The target is a WXG100 family type VII secretion target from Streptomycetaceae, and the binder is a helical minibinder of 78 residues.

Target sequence: MTSDYMSVETGALDSHARNLSDHADAVRAMRERLLSSLAALGSPWGEGDAYATSFAQWYKPASEKLMDSLQGIADQIGQTHQAVNQASENYKINAAAAE

Starting binder sequence: MSRRVRREIEKVERQNRRHDELLDEAMESLEEIYEQLPDEIDKEEMKEIVEEAADENRRVDRRGFLEFVKKLKEEDAQ

Modelled complex:
Amino acid sequence: MTSDYMSVETGALDSHARNLSDHADAVRAMRERLLSSLAALGSPWGEGDAYATSFAQWYKPASEKLMDSLQGIADQIGQTHQAVNQASENYKINAAAAE
Amino acid sequence: MSRRVRREIEKVERQNRRHDELLDEAMESLEEIYEQLPDEIDKEEMKEIVEEAADENRRVDRRGFLEFVKKLKEEDAQ
Repeated sequence: MTSDYMSVETGALDSHARNLSDHADAVRAMRERLLSSLAALGSPWGEGDAYATSFAQWYKPASEKLMDSLQGIADQIGQTHQAVNQASENYKINAAAAE
Repeated sequence: MSRRVRREIEKVERQNRRHDELLDEAMESLEEIYEQLPDEIDKEEMKEIVEEAADENRRVDRRGFLEFVKKLKEEDAQ
């Protein structure tokens, strides 16, 4: 009875962890697609002159902030994923010890 | 305003529009992911962080465009 209950809880936790991993991967994939698309746009204001340099000094930090925020979201989901994995492992250890 | 200057302004306008479209697509994709996330994740905080970063990108694009037009007009007047 206790072993069956612990088995059901760890199964649900393992499924939840897989869903979280998939969602974190989806955010990372979206970030990579956005980064690649922005690189393909290039520098619409040109390169190598005073006007291009002036635009880049504002654009680059803002673009990096957006990319960093998307990475942060993926990392946040990943931290929850690790916590769920640890909970599942703790239940499995406790179930094994009770034998 | 010269034909050359008008063409340069139009090129930057097109690239800013493409940038806005990419931001819109990214936000739509992220919204779909938010809908699938469990309640234990603070979706409202995530949304606020990304929306502010996207808004900053839009502000930088507008400021950069206005400064570009100003500098082109100054150089054309010389």

The site runs along the target's helices, taking in nonpolar residues such as L34, L41, Y59, L66 and I73, and extends into a loop containing P44 and W45. Every structure and outcome here is computed, and none has been measured.

Each mutant is made from, and compared with, the working design, meaning the best so far. At first this is the starting binder, which the model cannot place on the target with confidence.

## Mutant 1: F68→R

Binder F68, in helix 2, has no reliable contacts to begin with. With arginine there the design ranks worse, and the mutation is dropped. The placement remains uncertain, so contacts offer no explanation.

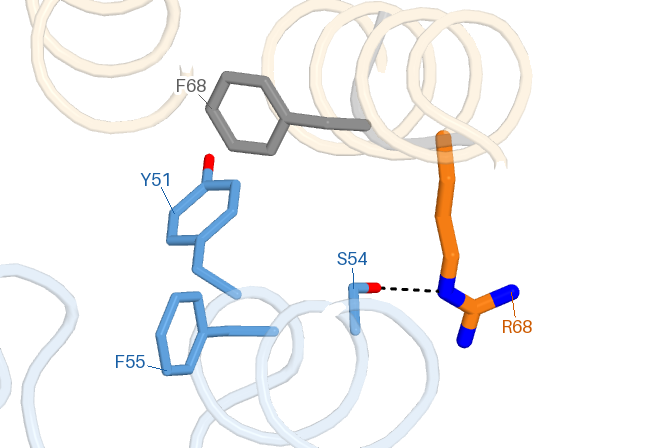
F68→R near target Y51, S54 and F55, with the old side chain in gray, the new one in orange and target residues in blue. Dashes in these pictures mark polar contacts in a single prediction; the text counts only contacts that most of the models share.

## Mutant 2: E67→W

The neighboring binder glutamate, also without a dependable partner, becomes tryptophan. By the model, this mutant is less likely to bind. It too lacks a trustworthy pose from which to infer a cause, and the starting binder stays.

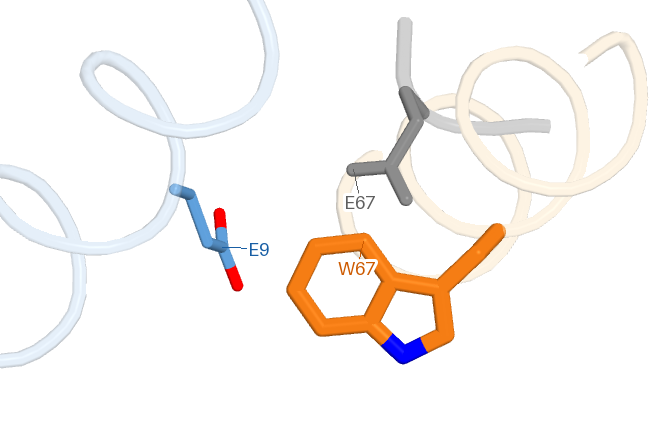
E67→W and target E9, with the old binder laid onto the new pose.

## Mutant 3: D61→Y

Tyrosine replaces binder D61, a helix 2 aspartate whose contacts cannot be assigned. The mutant ranks far better and becomes the working design.

The complex now has a defined pose, with Y61 against target W45, F55 and Y59. A large ring probably suits this aromatic cluster because it covers nonpolar surface, whereas a short, charged aspartate is costly to remove from water.

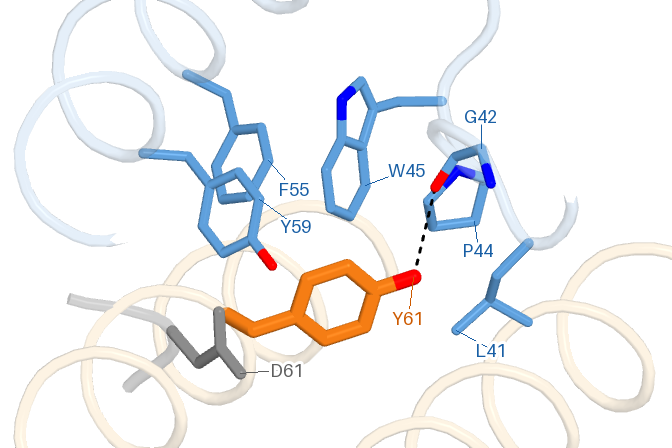
D61→Y among target P44, W45, F55 and Y59.

## Mutant 4: A26→K/M46→W

Binder A26, in helix 1, rests on target L34, while M46, in helix 2, lies against target I73 and Q76. Changing both makes binding far less likely by the model, and neither mutation is kept.

The defined pose is lost. A charge beside leucine or an oversized ring beside isoleucine could be responsible, but the effects cannot be separated.

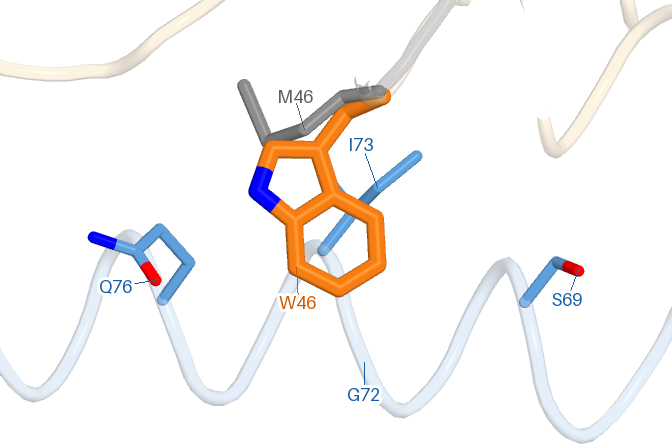
M46→W with target S69, G72, I73 and Q76.

## Mutant 5: G64→Y/F65→W

In binder helix 2, the backbone of G64 hydrogen-bonds to target Y51, and F65 touches target W45. Enlarging both leaves the ranking about the same, so the working design stands.

Y64 hydrogen-bonds to target S54 and the backbone of Y51 and F55, and lies against S54, F55 and W58. W65 covers target P44, W45 and F55. Helix 1 contacts shift too, with binder V12 leaving target P44. Extra contacts evidently do not guarantee a better prediction.

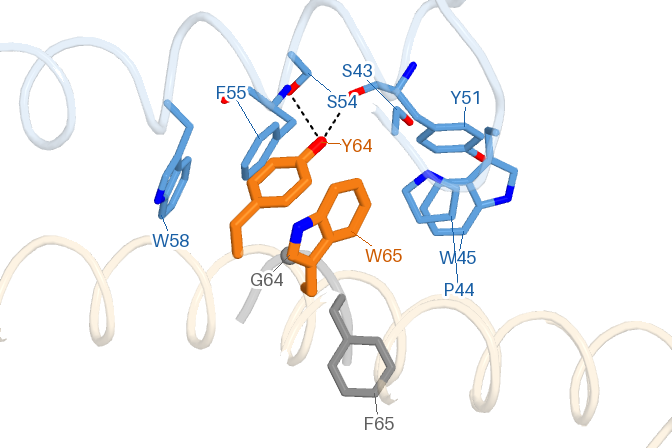
G64→Y/F65→W beside target P44, W45, Y51, S54, F55 and W58.

## Mutant 6: Q15→R/N57→H

Binder Q15, in helix 1, touches target L41 and P44 and hydrogen-bonds to the L41 backbone. N57, in helix 2, meets target Y59 and L66 and hydrogen-bonds to Y59. The mutant ranks about level and is set aside.

R15 keeps the packing but loses the hydrogen bond. H57 keeps its bond and also reaches target L38 and S63, while binder H19 loses its bond to target Y59. Gains and losses may cancel.

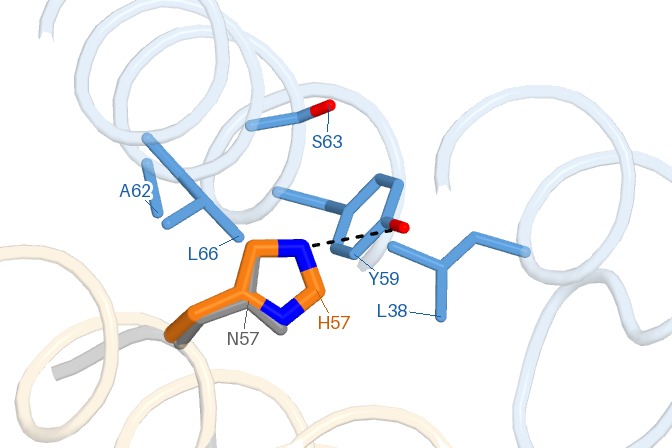
N57→H with target L38, Y59, S63 and L66.

## Mutant 7: L37→E

Binder L37, in the loop between the helices, leans on target H23 and I77. Glutamate makes little difference to the ranking and is not adopted.

E37 gives up target I77, but both it and binder Q36 hydrogen-bond to target H23. These polar contacts plausibly offset the packing lost around the loop.

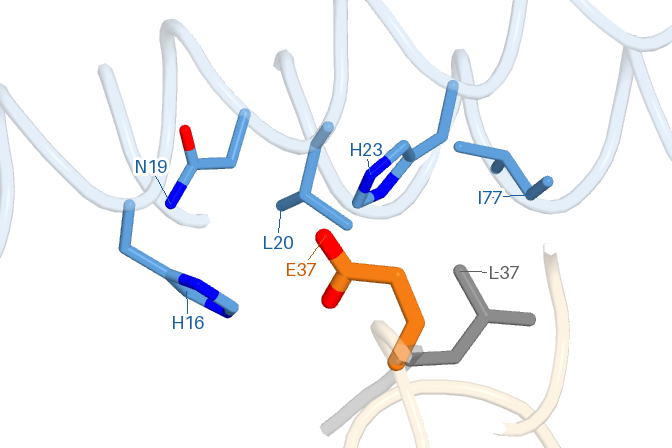
L37→E near target L20, H23 and I77.

## Mutant 8: M46→Y/Y61→Q

Both mutations fall in binder helix 2, where M46 contacts target I73 and Q76, and Y61 contacts target W45, F55 and Y59. This pair ranks far worse and is discarded.

Y46 retains methionine's partners and adds target G72, but Q61 only grazes the aromatic cluster. Losing the ring at 61 is the likelier cause, in line with mutant 3, though a cost at 46 cannot be excluded.

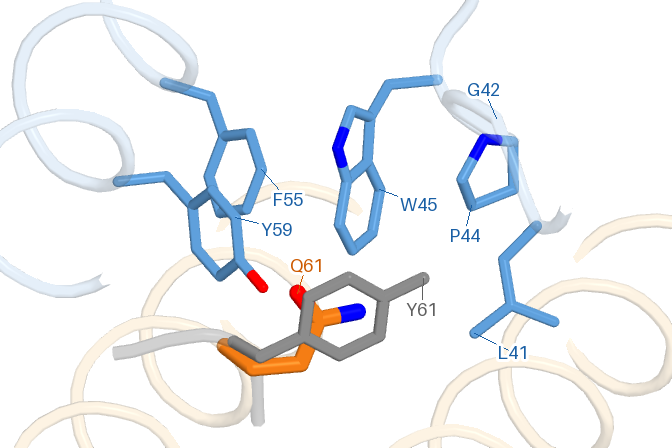
Y61→Q among target W45, F55 and Y59.

## Mutant 9: Y34→L/F68→R

Binder Y34, in helix 1, lies on target I73, and F68 sits against target W45 and Y51. The model finds this mutant more likely to bind, and both mutations join Y61 in the working design.

L34 scarcely reaches I73, while R68 lies along target P44 and W45. Nearby, binder Y61 and F65 gain target P44 and binder R63 gains target W58, as Y61 leaves target F55 and binder G64 loses its hydrogen bond. Helix 2 may fit the target loop better, but neither mutation can be credited alone. F68→R ranks worse in mutant 1, so any benefit from it presumably depends on Y61 or L34.

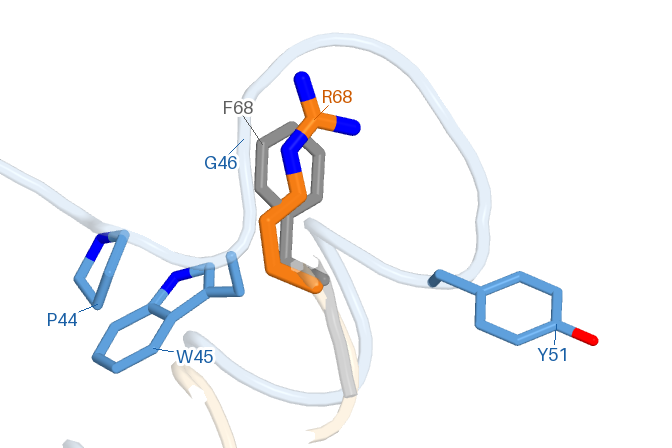
F68→R beside target P44, W45, G46 and Y51.

## Mutant 10: F65→S

Binder F65 now touches target P44. Shrinking it to serine leaves the design about as likely to bind, by the model, and phenylalanine stays. S65 still reaches P44, suggesting that a ring is dispensable here.

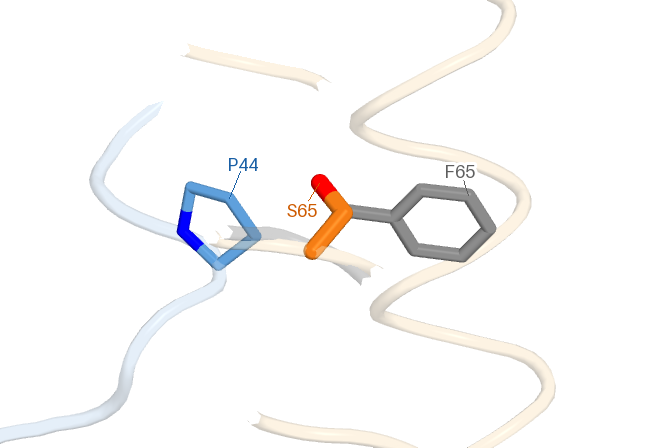
F65→S next to target P44.

## Mutant 11: Q36→Y

At the end of binder helix 1, Q36 rests against target H23. Tyrosine ranks about the same and is not carried forward. Its ring only brushes the histidine, so this contact may contribute little.

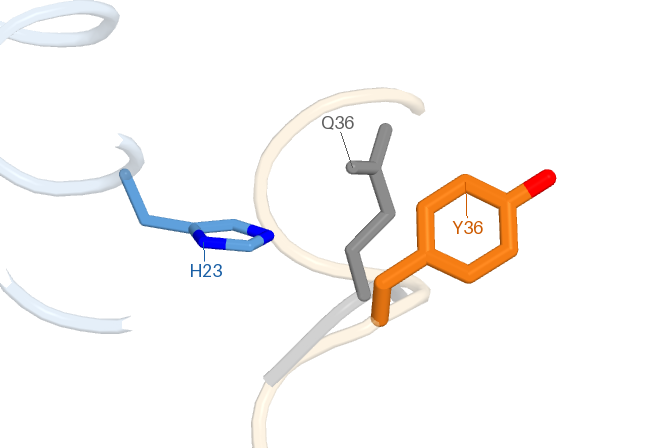
Q36→Y next to target H23.

## Mutant 12: A26→W/E56→V

Binder A26 contacts target L34, and E56, in helix 2, forms a salt bridge with target K65. The double mutant ranks worse, leaving the working design in place.

W26 spreads over target M30, L34 and L70 and hydrogen-bonds to the M30 backbone. V56 loses the salt bridge and hardly reaches target A62, and binder H19 no longer bonds to target Y59. The lost charge pair may be the cost, or tryptophan may displace the helices.

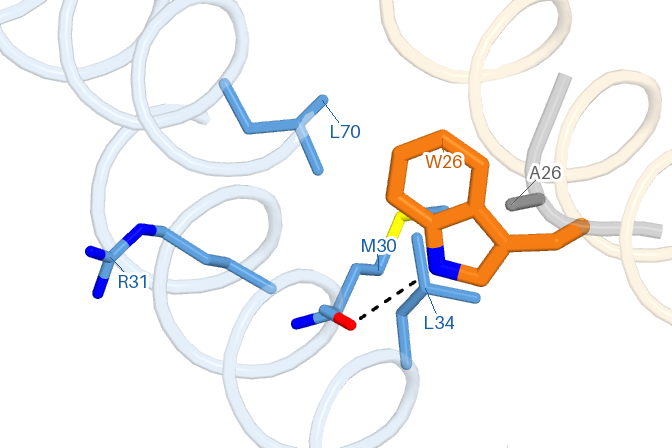
A26→W with target M30, L34 and L70.

## Mutant 13: Q36→R

Binder Q36, still against target H23, becomes arginine. The ranking hardly moves, and glutamine is retained. R36 keeps the same contact, which, together with the tyrosine result, suggests a tolerant position at the rim of the interface.

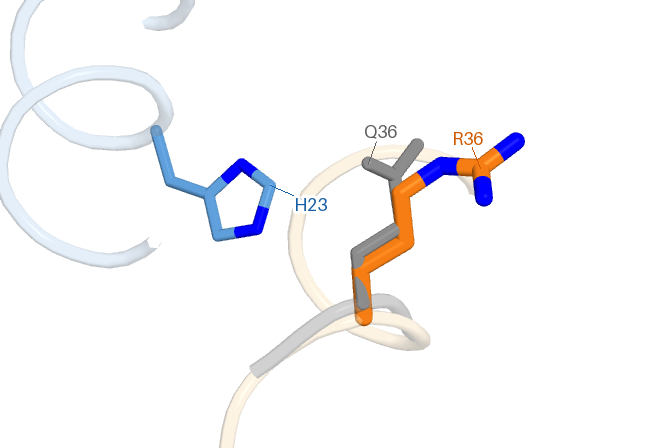
Q36→R next to target H23.

## Mutant 14: E67→D

Binder E67 touches target F55, and aspartate shortens it while keeping the charge. Predicted binding is essentially unchanged, so E67 remains.

D67 meets target Y51 instead and hydrogen-bonds to it. Binder V60 picks up F55 while binder R63 loses target W58, apparently an even exchange.

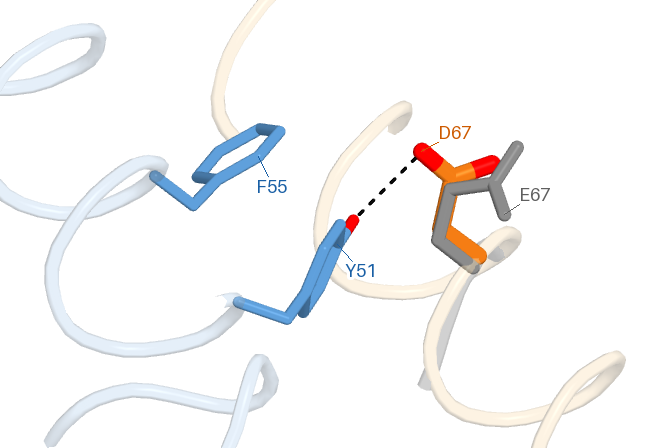
E67→D near target Y51 and F55.

## Mutant 15: R63→Y

In binder helix 2, R63 lies against target F55 and W58. The tyrosine mutant ranks on a par with the working design and is not kept. Y63 touches the same rings, so arginine's long side chain probably already supplies comparable packing.

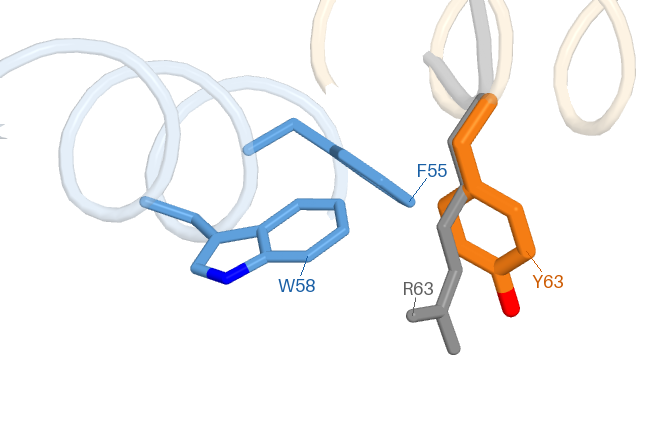
R63→Y beside target F55 and W58.

## Mutant 16: L37→H/V60→L

Binder loop residue L37 contacts target H23 and I77, and V60, in helix 2, contacts target Y59 and A62. By the model, the mutant is about equally likely to bind, and neither mutation is adopted.

H37 touches target N19, L20 and H23, hydrogen-bonding to H23, while L60 trades target A62 for W58. Both seem to exchange partners without a net gain.

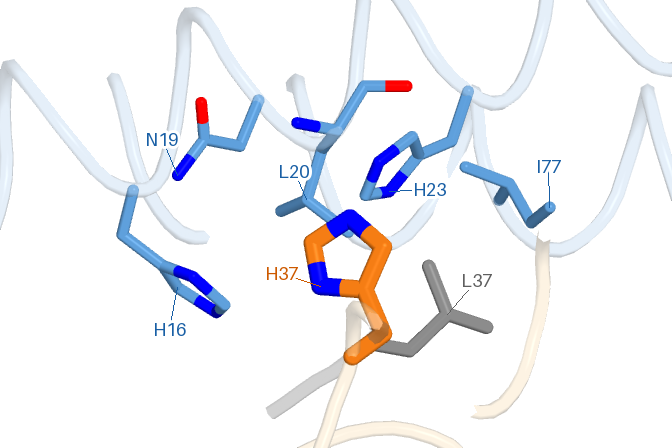
L37→H near target N19, L20, H23 and I77.

## What the target wants

The best design overall is mutant 9, carrying Y34→L/D61→Y/F68→R. It ranks far better than the start and has a confidently predicted interface.

Final binder sequence: MSRRVRREIEKVERQNRRHDELLDEAMESLEEILEQLPDEIDKEEMKEIVEEAADENRRVYRRGFLERVKKLKEEDAQ

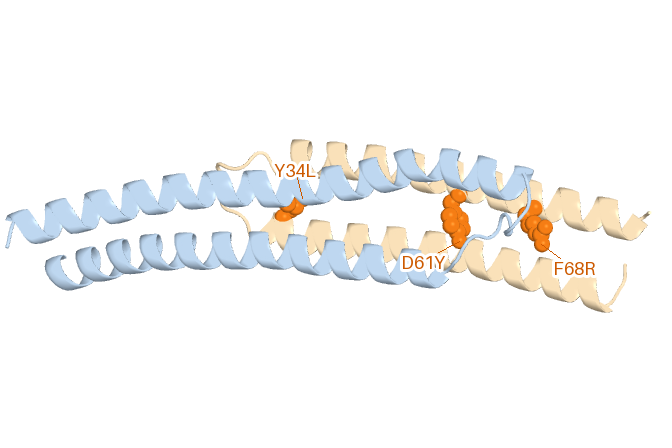
The final complex, with the target in pale blue, the binder in pale orange and side chains that differ from the start as orange spheres.

Above all, the predictions favor an aromatic side chain at binder position 61, where tyrosine meets target P44, W45 and Y59 and hydrogen-bonds to the G42 backbone. With it in place, they favor L34 and R68 as a pair.

Along the helices, the favored design sets nonpolar binder residues A26, L30, M46 and V50 against the target strip of M30, L34, L70 and I73. Binder H19 and N57 hydrogen-bond to target Y59, and binder E56 and K71 form salt bridges with target K65 and D49, respectively. None of these binder residues is tested alone.

Binder positions 36, 37, 63, 65 and 67 tolerate the changes tried once the pose is defined, without gaining from them. The predictions argue against smaller polar residues at 61. Less certainly, since the evidence comes from paired mutations, they favor keeping 26 small, 46 free of bulky rings and 56 acidic.